# Mutating a minibinder against a Burkholderia SCP2 domain-containing protein

The target was an SCP2 domain-containing protein from Burkholderia.

Target sequence: MNAVDALQQLPTLYRGGDHVNKTIQFDISQPTYLRIRDGQCSAVEGQADDADLTLRLSDDDLVDLLSGKLDSTMAVMSGKLKLSGDVMLAQQIETLFDTKSLL

Starting minibinder: SIKKISEDFLERIRKLVEEGELEEASAYLAMLEHAVRQNRSDLTDEDYEYFLREIERLREIVRRKQ

All structures and binding effects were computed from models of the complex rather than measured.

## I2F/E24K

The first variant, I2F/E24K, was predicted to bind more tightly than the starting design. On binder helix 1, F2 rested against target M74, as isoleucine had. On helix 2, K24 kept the glutamate's contact with target V87 and added a hydrogen bond to the target backbone at L83, while binder Y28 lost touch with V87. Lysine can donate to a backbone carbonyl, which glutamate cannot, but either mutation could have supplied the gain. This variant became the parent.

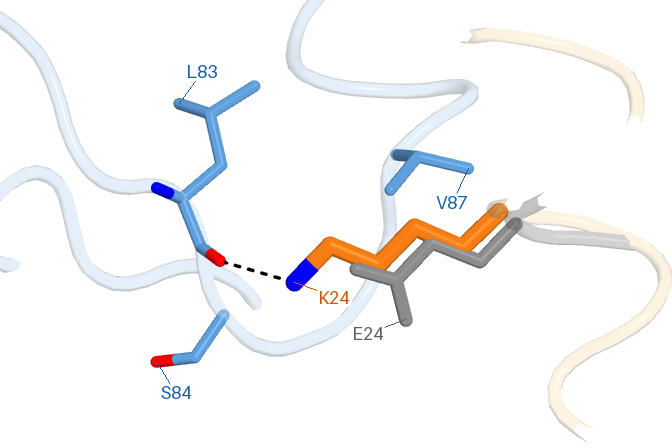
E24K beside target L83, S84 and V87, with the old side chain gray, the new one orange and target residues blue. Each close-up shows one of several predicted models, with close polar atoms joined by dashes; the text follows the consensus of the predictions, so the two can differ.

## F9L/R12S

With F9L/R12S, predicted binding was far weaker. In the parent, both helix 1 residues engaged target V76 and M77, F9 through packing and R12 through hydrogen bonds to their backbone. The variant could not be placed reliably, perhaps because two shorter side chains left too little to hold this target helix.

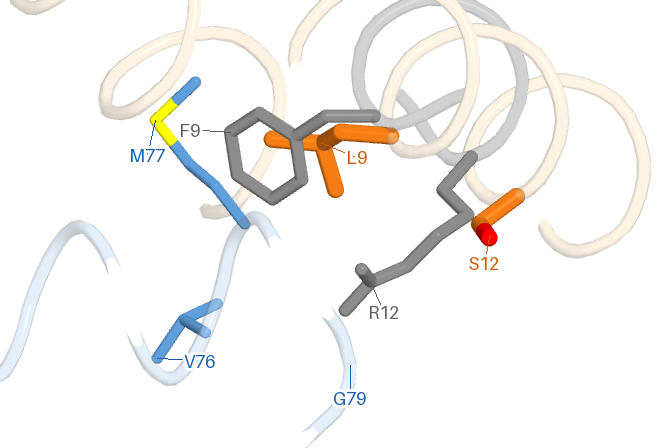
F9L/R12S with target V76, M77 and G79.

## R12W/A27N

R12W/A27N was expected to reduce affinity sharply. W12 lost the arginine's hydrogen bonds and found no lasting contact. On binder helix 2, A27 had sat against target V87, which N27 only grazed. A polar amide may suit that nonpolar surface poorly, although the two effects could not be separated.

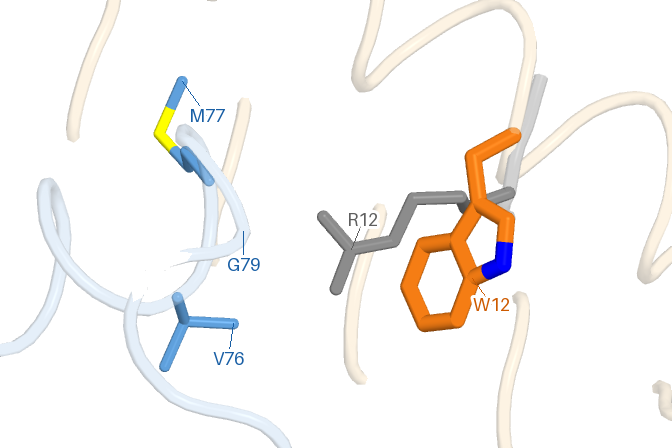
R12W with target V76, M77 and G79.

## I5V/R12H

I5V/R12H left predicted binding about the same, and the parent was kept. On binder helix 1, V5 retained target M77 and S78 but no longer reached M74. H12 had no stable partner, suggesting that the arginine's backbone hydrogen bonds were dispensable in this setting.

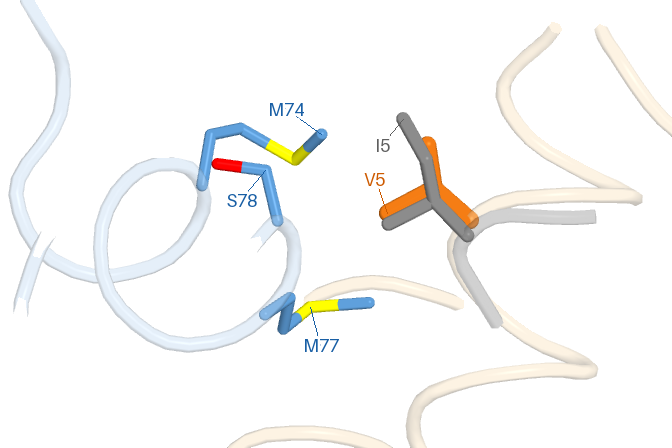
I5V with target M74, M77 and S78.

## F9L/A27G

The F9L/A27G variant was predicted to bind much more weakly. It removed the aromatic ring facing target V76 and M77 and the methyl group facing V87, and no dependable binding arrangement emerged. Leucine at position 9 was again a suspect, but glycine could also have loosened helix 2.

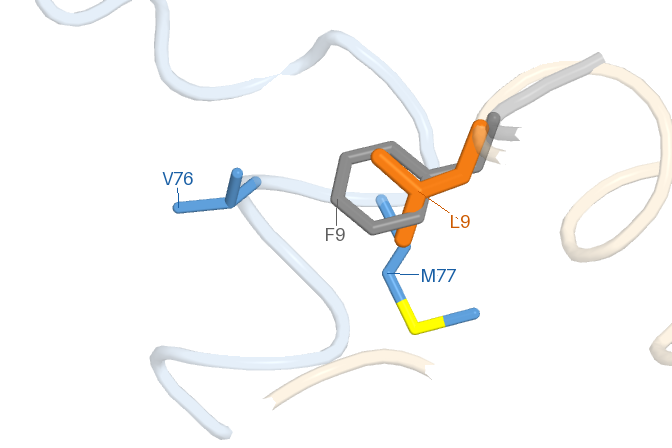
F9L, overlaid on the parent's pose, with target V76 and M77.

## F9N/A27Y

Predicted affinity also fell steeply for F9N/A27Y. A small polar residue replaced the ring on target V76 and M77, and a bulky ring replaced the alanine on V87. The complex was too uncertain to assign new contacts, so lost packing and crowding were only possible explanations.

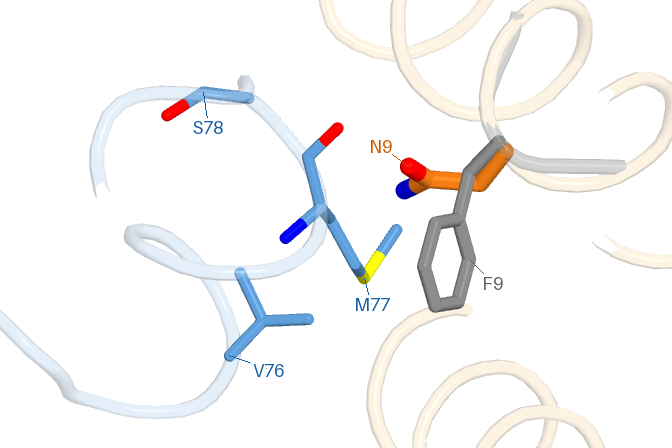
F9N, overlaid on the parent's pose, with target V76, M77 and S78.

## A27F/Y28K

A27F/Y28K made predicted binding far weaker. Binder F27 kept target V87 and extended to Q91, but its neighbour K28 merely brushed target V76, where tyrosine had packed. Losing that aromatic surface may have outweighed the added contact, or phenylalanine may itself have been too large.

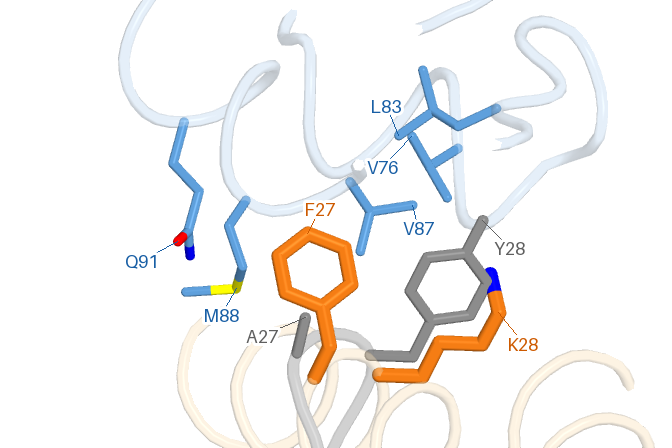
A27F/Y28K with target V76, L83, V87, M88 and Q91.

## F2Y/F9Y

For F2Y/F9Y, the expected loss of affinity was large. The parent's rings lay against target M74, V76 and M77, and adding a hydroxyl to each left no convincing placement. Burying an unpaired hydroxyl is costly, which could explain the result. Every variant that changed F9 fared badly, though each carried a second mutation.

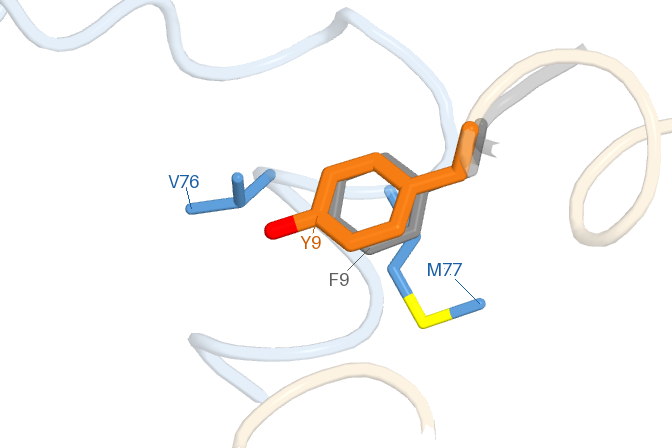
F9Y with target V76 and M77.

## K24A/K65L

Predicted binding was essentially unchanged by K24A/K65L. Binder A24 gave up the hydrogen bond to target L83 and most of the contact with V87, while binder Y28 regained V87, possibly compensating. Position 65, on helix 3, made no consistent target contact before or after. Neither mutation was carried forward.

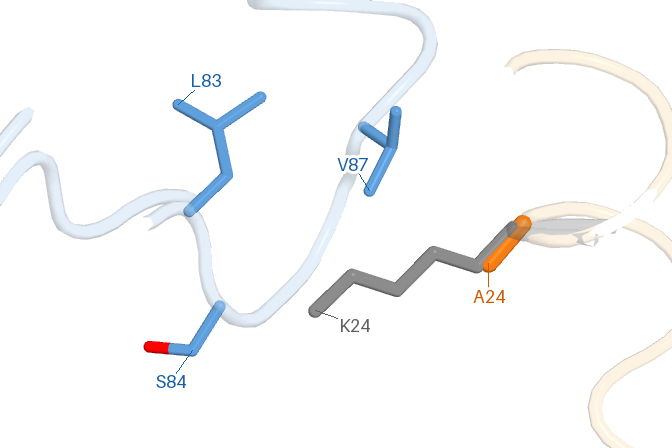
K24A with target L83, S84 and V87.

## K24A/D42Q

K24A/D42Q likewise matched the parent in predicted affinity and was set aside. The bond to target L83 again disappeared and binder Y28 returned to V87, while position 42, on helix 2, stayed out of the interface. Together, the two variants suggested that the lysine's hydrogen bond was not essential.

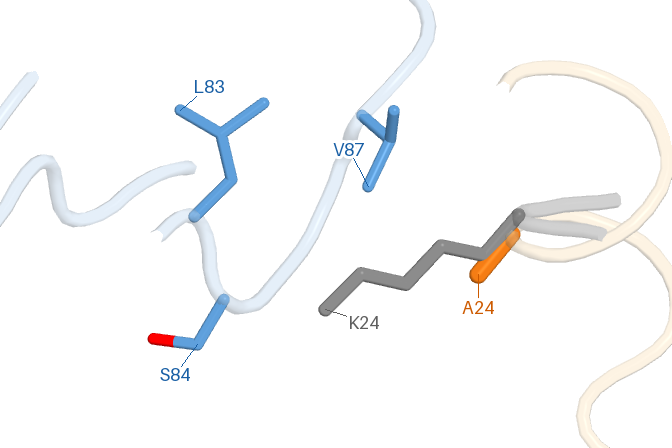
K24A, from K24A/D42Q, with target L83, S84 and V87.

## E23I/A35I

E23I/A35I was predicted to bind far more weakly. On binder helix 2, position 23 only skimmed target V87 with either side chain. A35 had touched target M77, and I35 reached T73 and M74 as well, so the contacts did not explain the loss. Isoleucine may have been too bulky for a close approach, or removing the glutamate may have mattered.

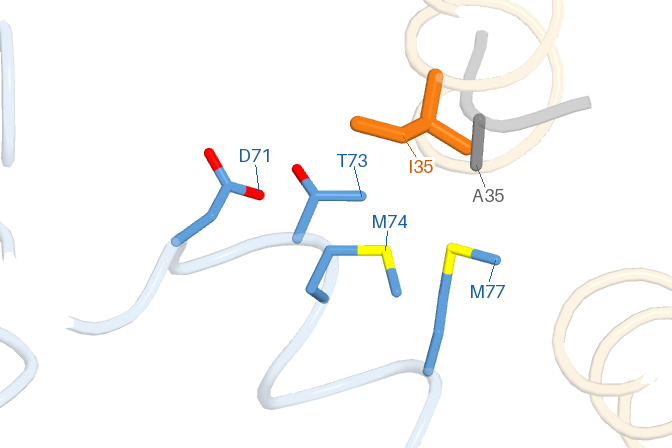
A35I with target D71, T73, M74 and M77.

## Y28K/L32Y

A large drop in predicted affinity followed Y28K/L32Y. In the parent's helix 2, Y28 leaned on target V76 and L32 lightly touched M77, whereas the variant had no trustworthy placement. This second loss involving Y28K hinted that the ring mattered, although a larger residue at 32 could also have disturbed packing.

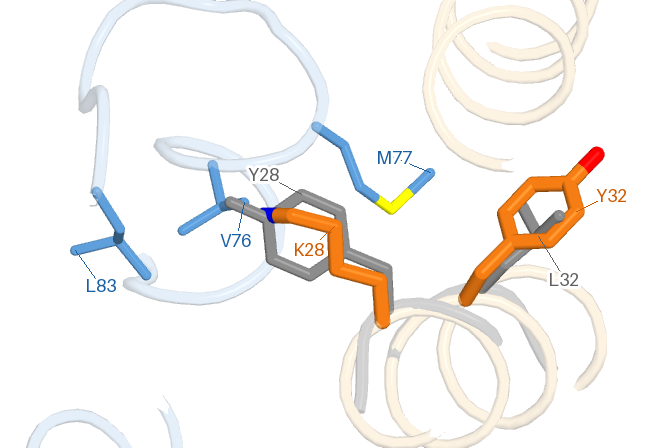
Y28K/L32Y, overlaid on the parent's pose, with target V76, M77 and L83.

## A27V/A30G

A27V/A30G was expected to enhance affinity, and it became the new parent. Binder V27 packed against target Q91 in addition to V87, while position 30, on the same helix, had no persistent target contact as alanine or glycine. A modest increase in nonpolar bulk at 27 was the likelier cause, but it was not tested alone.

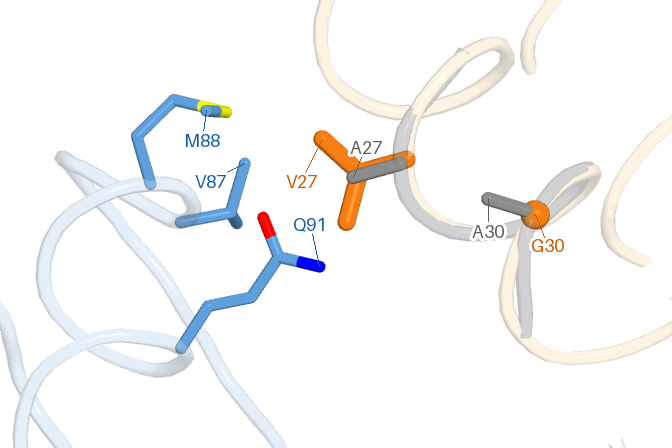
A27V/A30G with target V87, M88 and Q91.

## Q38K/I55V

Q38K/I55V made little difference to predicted binding and was not retained. On binder helix 2, K38 formed a salt bridge with target D71, where glutamine had lacked a regular partner. Position 55, on helix 3, remained outside the interface. Exposed charge pairs often gain little over their interactions with water, which may have applied here.

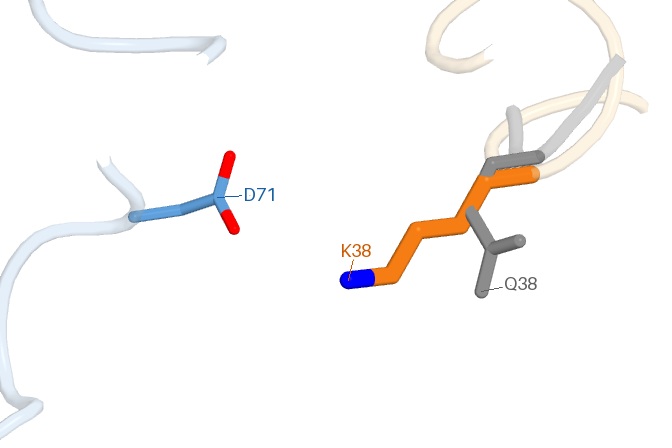
Q38K with target D71.

## K24R/V27A

Predicted binding was weaker with K24R/V27A. Binder R24 kept the lysine's contacts and added a hydrogen bond to the backbone of target G85, while A27 held V87 but lost Q91. This supported a role for valine at 27, although a cost from arginine could not be excluded.

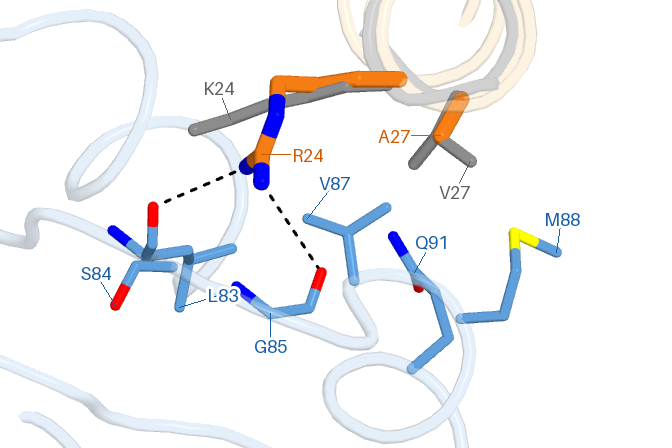
K24R/V27A with target L83, S84, G85, V87, M88 and Q91.

## I5F/M31I

I5F/M31I was expected to reduce affinity greatly. Binder F5 met target M74, M77 and S78, just as isoleucine had. On helix 2, I31 added target M77 to the methionine's T73 and V76, and binder H34 gained T73. These contacts did not account for the loss, though a rigid ring and a branched side chain may have fitted less well.

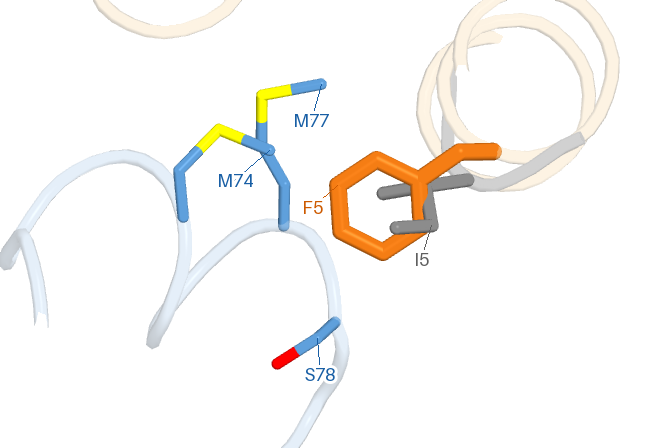
I5F with target M74, M77 and S78.

## I2F/E24K/A27V/A30G

The best design overall carried I2F/E24K/A27V/A30G and was predicted to bind more tightly than the starting minibinder.

Final sequence: SFKKISEDFLERIRKLVEEGELEKASVYLGMLEHAVRQNRSDLTDEDYEYFLREIERLREIVRRKQ

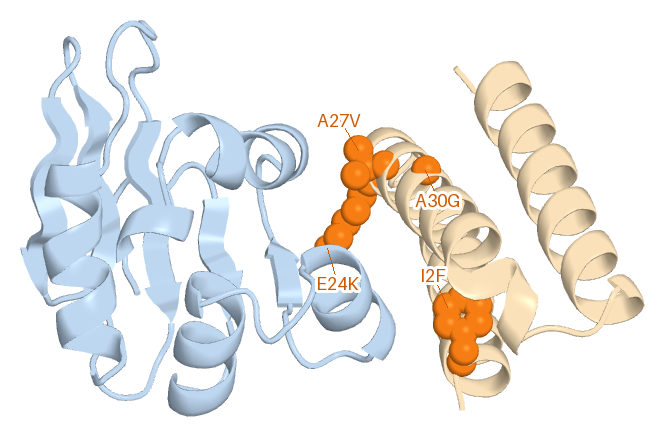
The final complex, with the target pale blue, the binder pale orange and the I2F/E24K/A27V/A30G side chains as orange spheres.

The predictions favored a closely fitted, largely nonpolar face on binder helices 1 and 2. Against the target helix spanning T73 to S78, they favored phenylalanine at binder positions 2 and 9, isoleucine or valine at 5, tyrosine at 28, flexible methionine at 31 and small alanine at 35. Against target V87 and Q91, the best design placed valine at 27. Polar contacts from binder positions 12, 24 and 38 appeared less decisive.

Since mutations came in pairs, preferences at single positions remained inferences. With that caution, the predictions argued against replacing F9, putting lysine at 28, using glycine, asparagine or an aromatic residue at 27, enlarging 5 or 35, or adding a branch at 31. Side chain fit seemed to matter more on this target than additional contacts.